Engineer: Which surface does this antibody Fv cover on its target, a stress-response A/B barrel domain-containing protein from Fonsecaea?

The target sequence is MATQRMTFFKVFDPEAHNDDLIEKYNILRETNKKDGKPYIRSIIAKPTIANRLDNGYNFVAITTFDSLEDLEFYDKECPAHKKLKEFSNQVTERPPQSVWIYL

The starting Fv is VH: QVQLQESGGGLVNLGGSMTLSCVASGFEFDDYMMSWVRQTPEKTLELVAAINAYGSWKYYPDTLKGRVTISRDNAKKTLYLQMSSLNFEDTALYYCARLDNADFPIDYWGQGTTVTVSS VL: DIELTQSPPSLPVSLGDQVSISCRSSQSLLDDDGDDDLHWYLQKPGQSPKLVIYKASNRASGVPDRFSGSGSGTDFTLKISRVAAEDLGLYFCSQSLQNAITFGSGTKLEIK

Folding the sequences together gives this model.
């Protein structure tokens, strides 16, 4: 059953970092592998539209997988995701907020 | 090989000011979050300040805000700590510390530089 | 800030003993990856602290397998199965869940 992981960030100085963070998600799109094969169905990584209910979150990443197992691999094991987090953990307030759904 | 070498400590009068420096080598300094951690005479460890690789975010404990400034010069691979309005509780061994990129444990500590505040 | 309560403050031992050091957090240290952001450091006499265990249970490079970490959420334990002379010193737990990194008060491991 397909799954989706949504992660919300508070990006520091978003005018300085948003484009770089988007580029890191583009690299993730090109380099993600599980058992030698790409496994992430789709990635959306965008600044959010500011509003009264956003609680300071200003960036969202939405990743879609074919199964919960693939989402769990992304969450805990994926080297490409770990590489992205080396950047994102320096430009965002930790921890981000993350929610998971079945599609 | 990762090396962190602090300098700038010494004896300083109550209410005085001081700048500490830390020269880094053996790693890509520009990619790492850095911090200053002090160890009191009672051996307590306290974060004094942290700075991300880009200088776009800095952290200070509330008790130190307004009198401590962390900065970095990535071209010189050097981390700085400026302190003012020093009091007796600032007497400590000050460590330059590197945070790991993935999960942010402090993975390397310098040798420390001692600051002694006297009357 | 997240408070870390470390016990005991002093732990007298004989070489070869098995010992445990406790660290309790004022709130859960589980991060967005499901890892506990709790780390252990050893400061040997006259030296800087060095990382022993990261993320609750992972040994740092070069750390002998007699060191093990366990626990999750708010309660954590560092265990040393056969204390050697080079294991003596001050042990600190620390959390990096928040950017406001904090430390436990320390446990001195020393010869009886």
């Amino acid at each position: 059953m397909a799954t989706q992981r949504m992660t919300f960030f508070k990006v520091f100085d978003p005018e300085a970092h948003n484009d770089d963070l988007i580029e890191k998600y583009n690299i993730l799109r090109e380099t993600n592998k599980k058992d030698g094969k790409p496994y992430i169905r789709s990635i959306i990584a965008k600044p959010t539209i500011a509003n009264r209910l956003d609680n300071g979150y200003n960036f969202v990443a939405i990743t879609t997988f074919d199964s919960l197992e693939d989402l769990e691999f992304y969450d805990k094991e994926c080297p490409a995701h770990k590489k992205l987090k080396e950047f994102s953990n320096q430009v965002t307030e930790r921890p981000p907020q993350s929610v998971w759904i079945y599609l | 090989q990762v090396q962190l070498q602090e300098s700038g400590g010494g004896l300083v009068n109550l209410g005085g000011s001081m700048t500490l420096s830390c020269v880094a080598s053996g790693f890509e300094f520009d990619d790492y979050m850095m911090s200053w951690v002090r160890q009191t005479p009672e051996k307590t460890l306290e974060l004094v300040a942290a700075i991300n690789a880009y200088g776009s975010w800095k952290y200070y404990p509330d008790t130190l805000k307004g009198r401590v400034t962390i900065s970095r010069d990535n071209a010189k691979k050097t981390l700085y700590l400026q302190m003012s309005s020093l009091n007796f509780e600032d007497t400590a061994l000050y460590y330059c510390a590197r945070l790991d990129n993935a999960d942010f444990p402090i993975d390397y500590w310098g040798q420390g530089t001692t600051v002694t505040v006297s009357s | 800030d997240i408070e870390l309560t470390q016990s005991p403050p002093s732990l007298p031992v004989s070489l070869g003993d098995q010992v445990s050091i406790s660290c309790r957090s004022s709130q859960s240290l589980l991060d967005d990856d499901g890892d506990d952001d709790l780390h252990w450091y050893l400061q040997k006499p006259g030296q800087s602290p060095k990382l022993v265990i990261y993320k609750a249970s992972n040994r740092a490079s070069g750390v002998p397998d007699r060191f093990s970490g366990s626990g999750s959420g708010t309660d954590f334990t560092l265990k040393i199965s056969r204390v050697a002379a080079e294991d003596l010193g001050l042990y600190f737990c620390s959390q990096s869940l928040q950017n406001a990194i904090t430390f436990g008060s320390g446990t001195k491991l020393e010869i009886k």

Analyst: It covers a helix and the following loop near the C-terminus, along with neighboring residues such as Phe12 and His17. Numbering runs sequentially along each chain, and residues without a heavy-chain or light-chain label belong to the target. All structures and binding effects here are computed, and none has been checked by experiment.

Engineer: What does light-chain Asp33Gly do? This CDR-L1 aspartate forms a salt bridge with Lys85 and a backbone hydrogen bond to Lys76, and sits near Asp75.

Analyst: It is predicted to be neutral. Glycine only grazes those residues. Relief from the like charge of Asp75 may offset the lost bonds.

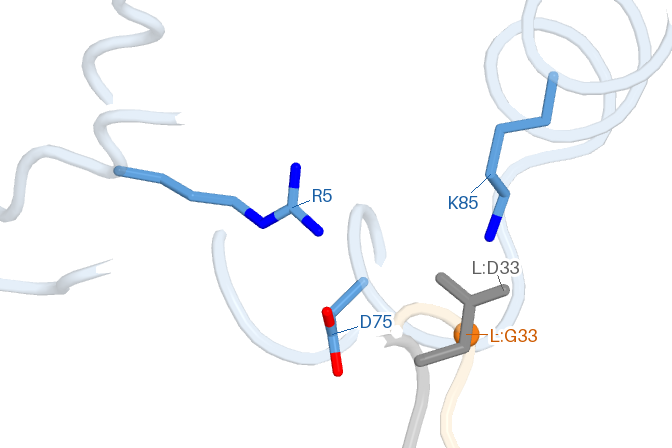
Light-chain Asp33Gly is shown with Arg5, Asp75 and Lys85, with the old side chain gray, the new one orange and target residues blue. Here and below, any dashes link polar atoms that lie close in one sampled model; the discussion ignores those that don't recur across predictions.

Engineer: And light-chain Asp35Arg, where the aspartate just brushes Lys76?

Analyst: That mutant ranks about level with the parent sequence. Arginine finds no lasting partner, and light-chain Asp33 loses its bonds to Lys76 and Lys85. The contacts don't explain why this costs so little.

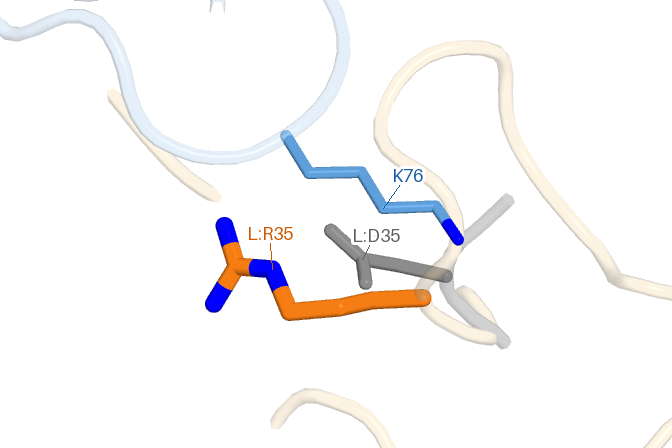
Light-chain Asp35Arg is shown with Lys76.

Engineer: In CDR-L3, light-chain Asn99 has only slight contact with Glu93 and Arg94. What about Asn99Tyr?

Analyst: Predicted binding is essentially unchanged. Tyrosine hydrogen-bonds to the backbone of Asn89 and Thr92 and rests against Arg94. However, heavy-chain Ala102 loses its bond to Asn89 and light-chain Asp32 leaves Pro96, so gains and losses may cancel.

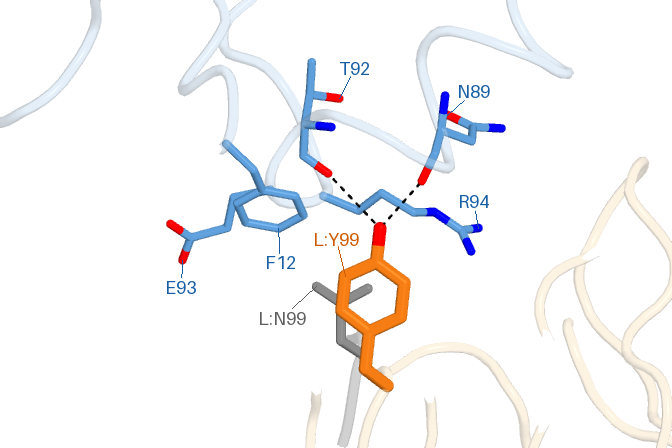
Light-chain Asn99Tyr is shown with Phe12, Asn89, Thr92, Glu93 and Arg94.

Engineer: Heavy-chain Ser56, in CDR-H2, lies against His17 and hydrogen-bonds to it. How does Ser56Asp fare?

Analyst: It ranks much the same. Aspartate keeps both interactions but brings a negative charge close to Asp13, which may cancel any benefit.

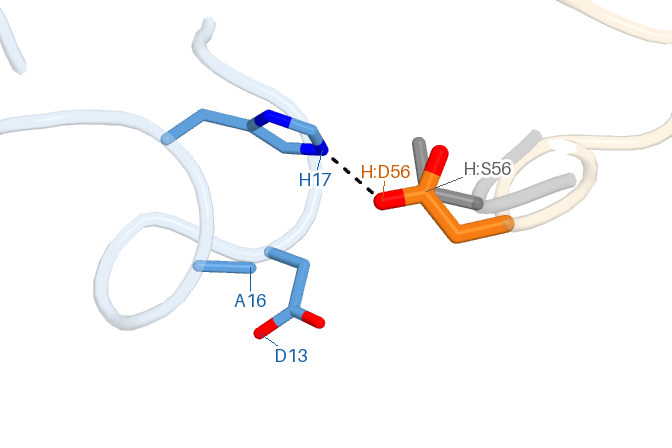
Heavy-chain Ser56Asp is shown with Asp13, Ala16 and His17.

Engineer: What about heavy-chain Phe104Ile? The CDR-H3 phenylalanine sits against Asn89 and Arg94.

Analyst: Predicted binding is stronger, and this mutant becomes the parent sequence. Isoleucine covers the same residues. Heavy-chain Met33 now meets Gln90, while heavy-chain Asn101 and light-chain Asp32 gain backbone hydrogen bonds to Asn89 and Arg5, respectively, although light-chain Asp33 loses its bond to Lys76. The smaller side chain may let the surrounding loops settle closer.

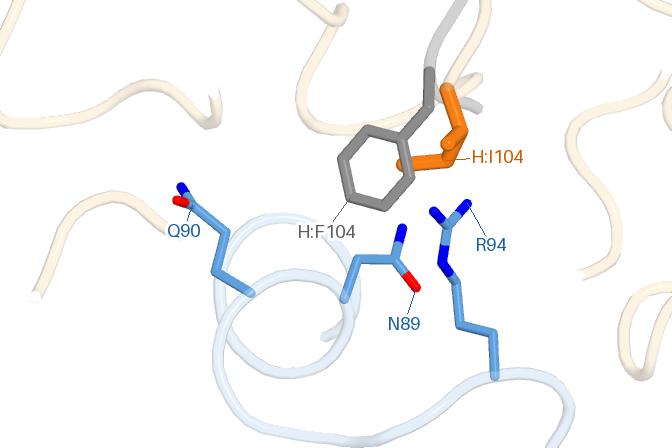
Heavy-chain Phe104Ile is shown with Asn89, Gln90 and Arg94.

Engineer: Heavy-chain Asn101 now contacts Glu86 and hydrogen-bonds to Gln90, besides that backbone bond to Asn89. What happens with Asn101Thr?

Analyst: The substitution is computed to be unfavorable. Threonine loses those bonds and only skims Glu86 and Asn89. Though polar, it probably lacks the reach and geometry of the amide.

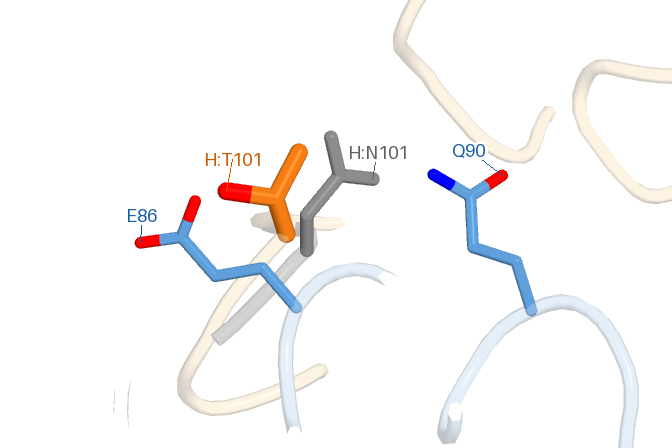
Heavy-chain Asn101Thr is shown with Glu86 and Gln90.

Engineer: In this parent sequence, light-chain Asn99 leans on Arg94 and hydrogen-bonds to its backbone. What does Asn99Asp do?

Analyst: It is predicted to be strongly deleterious, and no reliable bound arrangement emerges. Aspartate is similar in size but, unlike asparagine or tyrosine, has no side-chain hydrogen-bond donor. A negative charge near backbone carbonyls and Glu93 is a plausible problem.

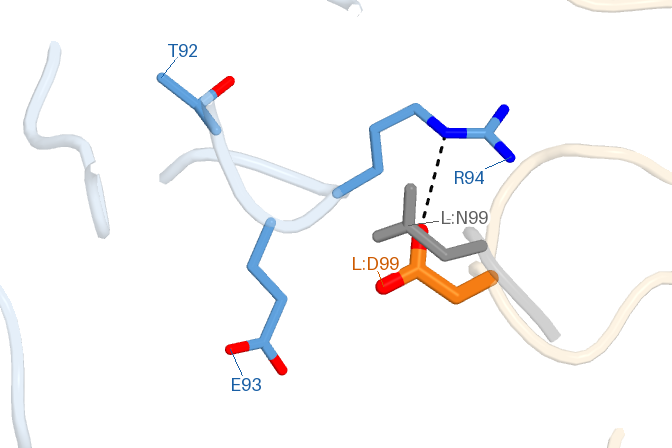
Light-chain Asn99Asp is shown with Thr92, Glu93 and Arg94.

Engineer: And heavy-chain Tyr32Phe, at a CDR-H1 position that hardly reaches Gln90?

Analyst: No real change in affinity is expected. Phenylalanine stays just as peripheral, suggesting that the hydroxyl contributes little.

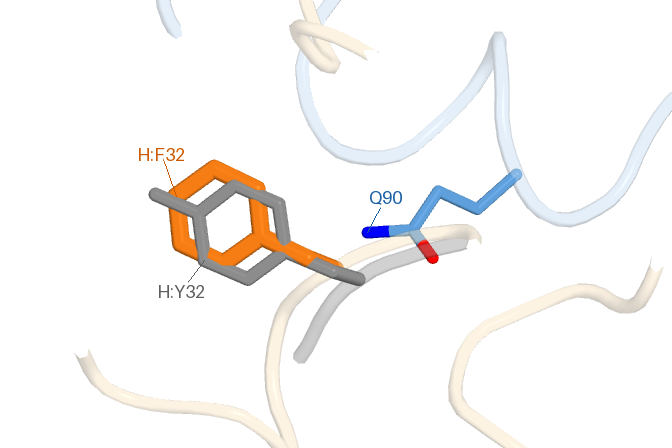
Heavy-chain Tyr32Phe is shown with Gln90.

Engineer: Heavy-chain Ser56 still hydrogen-bonds to His17. What about Ser56Arg?

Analyst: Predicted binding is much weaker, and the complex cannot be modeled with confidence. With serine and aspartate both tolerated, the long, positively charged side chain may fit poorly beside His17, even with Asp13 nearby.

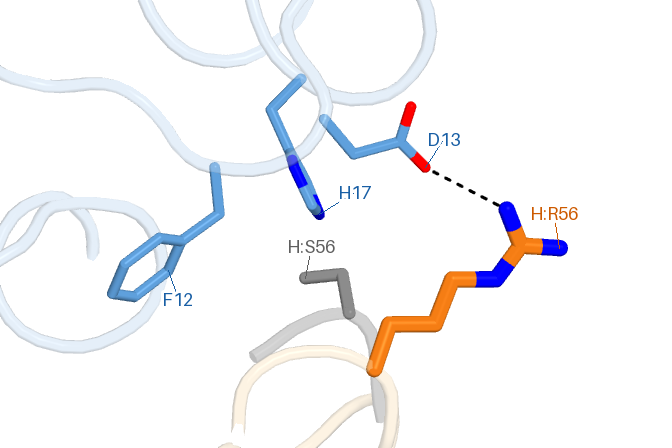
Heavy-chain Ser56Arg is shown with Phe12, Asp13 and His17.

Engineer: How does heavy-chain Asn101Val compare, replacing the asparagine that engages Glu86, Asn89 and Gln90?

Analyst: It ranks worse than the parent sequence. Valine makes only glancing contact with Glu86 and Gln90, and the backbone bonds from heavy-chain Ala102 to Asn89 and light-chain Asp32 to Arg5 disappear. Valine and threonine are both beta-branched and lack an amide, so shape and hydrogen bonding could each matter.

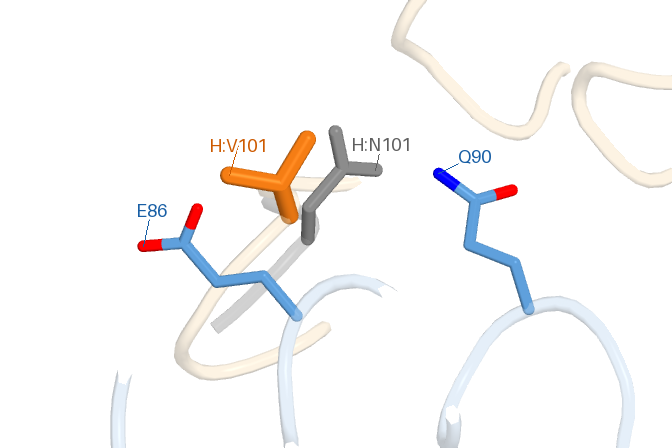
Heavy-chain Asn101Val is shown with Glu86 and Gln90.

Engineer: Light-chain Gly34, in CDR-L1, has a backbone hydrogen bond to Lys76. What does Gly34Arg do?

Analyst: It is expected to enhance affinity greatly, and it is carried into the parent sequence. The backbone bond survives, and the new side chain lies against Trp100. Arginine's long chain and flat, charged tip suit an aromatic ring, so this added contact probably outweighs heavy-chain Asp31 losing its bond to Gln90.

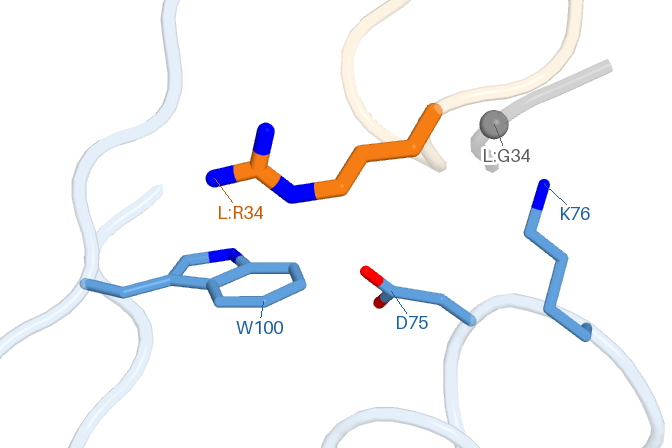
Light-chain Gly34Arg is shown with Asp75, Lys76 and Trp100.

Engineer: What about the reversion heavy-chain Ile104Phe, with isoleucine currently against Asn89 and Arg94?

Analyst: It is predicted to be deleterious. Phenylalanine touches the same residues, heavy-chain Asp31 regains its bond to Gln90, and heavy-chain Tyr54 adds contact with His17 and Val91. Those gains don't account for the decline, which may reflect a poorer fit of the ring.

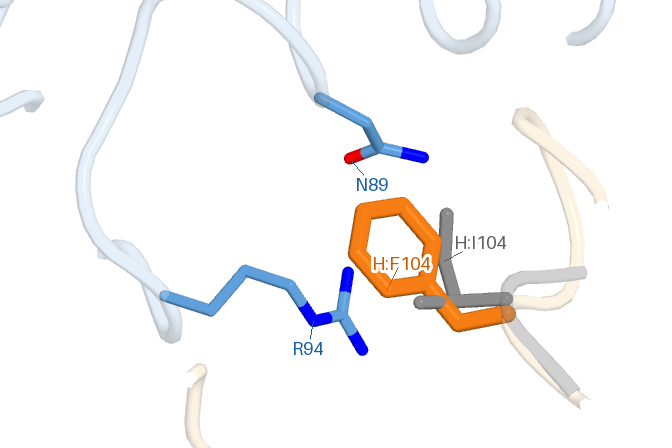
Heavy-chain Ile104Phe is shown with Asn89 and Arg94.

Engineer: Heavy-chain Trp57, in CDR-H2, rests on Phe12. How does Trp57His fare?

Analyst: The substitution is computed to be favorable and joins the parent sequence. Histidine keeps the Phe12 contact. A smaller, more polar ring may sit more comfortably here, but the contacts show no clear cause.

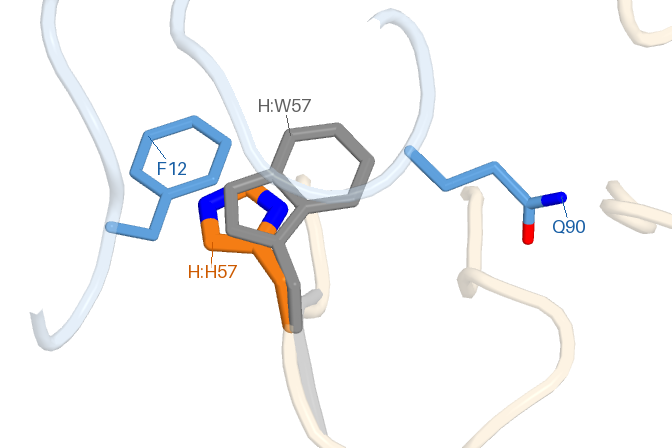
Heavy-chain Trp57His is shown with Phe12 and Gln90.

Engineer: With that histidine present, what does heavy-chain Ile104Phe do at the Asn89 and Arg94 contact?

Analyst: It is again expected to reduce affinity. The partners stay the same, so the preference for isoleucine holds in another background and probably comes from shape.

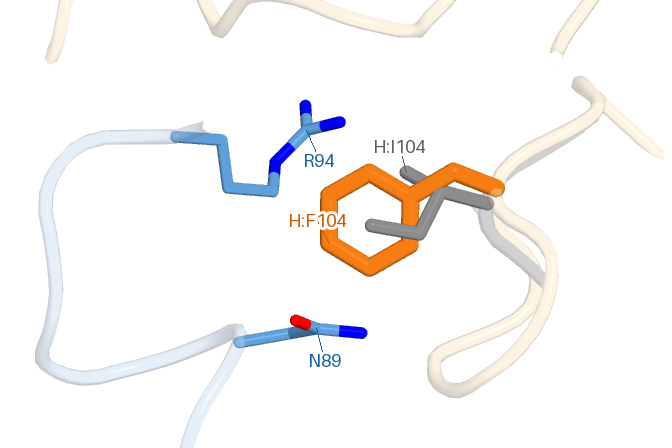
Heavy-chain Ile104Phe is shown with Asn89 and Arg94.

Engineer: And light-chain Gln98Thr? The CDR-L3 glutamine only grazes Arg94 and Pro95.

Analyst: The prediction is neutral. Threonine is equally marginal, so neither side chain seems to contribute much.

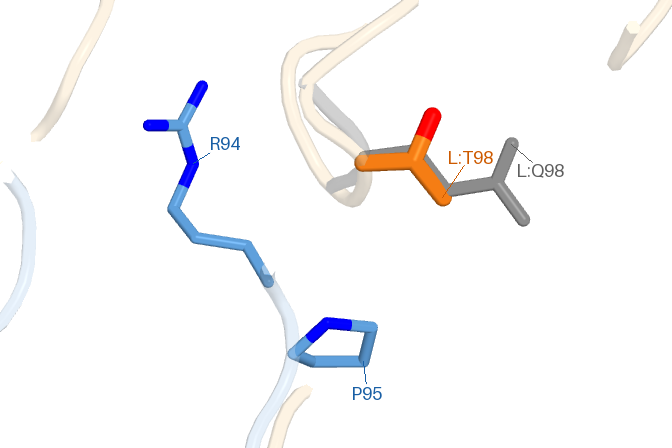
Light-chain Gln98Thr is shown with Arg94 and Pro95.

Engineer: Light-chain Ser96 now has little contact with Arg94. What happens with Ser96Pro?

Analyst: This mutant ranks worse. Proline and light-chain Gln98 gain backbone hydrogen bonds to Arg94, but light-chain Asn99 shifts its packing from Arg94 to Phe12, and light-chain Asp33 moves off Asp75. Proline restricts the backbone and may force a less suitable shape on CDR-L3.

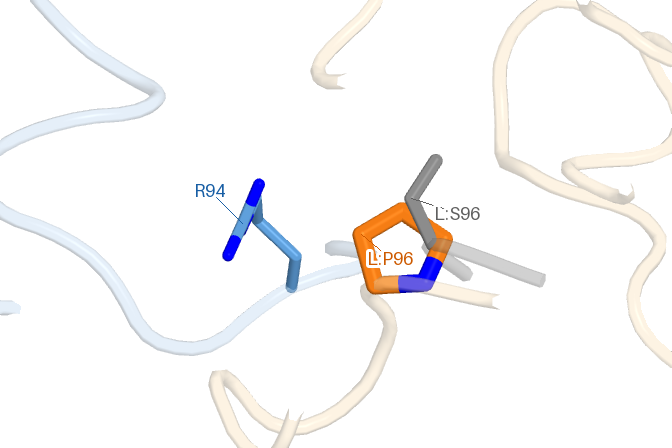
Light-chain Ser96Pro is shown with Arg94.

Engineer: What about heavy-chain Ser56Thr, at the serine bonded to His17?

Analyst: Predicted binding stays about the same. Threonine keeps the hydrogen bond and adds packing against His17, consistent with a site that accepts small polar residues.

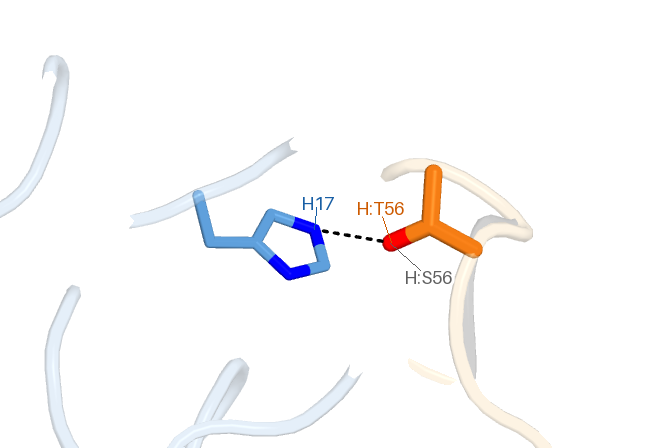
Heavy-chain Ser56Thr is shown with His17.

Engineer: Which design comes out best overall?

Analyst: The one with heavy-chain Trp57His/Phe104Ile and light-chain Gly34Arg. Its predicted binding is far stronger than that of the starting Fv, and its interface is modeled with confidence.

Its sequence is VH: QVQLQESGGGLVNLGGSMTLSCVASGFEFDDYMMSWVRQTPEKTLELVAAINAYGSHKYYPDTLKGRVTISRDNAKKTLYLQMSSLNFEDTALYYCARLDNADIPIDYWGQGTTVTVSS VL: DIELTQSPPSLPVSLGDQVSISCRSSQSLLDDDRDDDLHWYLQKPGQSPKLVIYKASNRASGVPDRFSGSGSGTDFTLKISRVAAEDLGLYFCSQSLQNAITFGSGTKLEIK

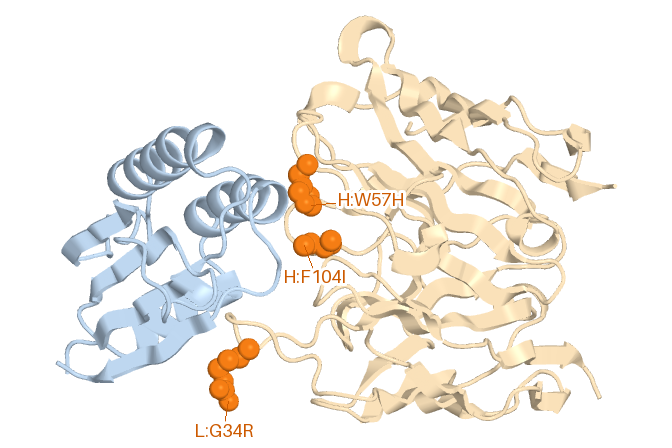
The whole final complex is shown with the target pale blue, the binder pale orange and the side chains that differ from the start as orange spheres.

Engineer: What does this target want from a binder?

Analyst: The predictions favor hydrogen bonds to Asn89 and Gln90, supplied by heavy-chain Asn52, Ala53, Asn101 and Ala102, largely through backbone atoms. Beside them, heavy-chain 104 does better with a compact aliphatic side chain than with phenylalanine. Heavy-chain 57 prefers histidine to tryptophan against Phe12, and heavy-chain 56 suits a small polar residue that bonds to His17.

The largest predicted gain comes from arginine at light-chain 34, reaching Trp100. The aspartates around it pair with Arg5, Lys76 and Lys85, although light-chain Asp33 and Asp35 were each replaceable in the starting Fv. Light-chain 99 favors an uncharged hydrogen-bond donor beside Arg94.

The models argue most strongly against aspartate at light-chain 99 and arginine at heavy-chain 56, and also against threonine or valine at heavy-chain 101 and proline at light-chain 96. Added contacts alone do not ensure stronger predicted binding, since several mutants gain them and rank no better.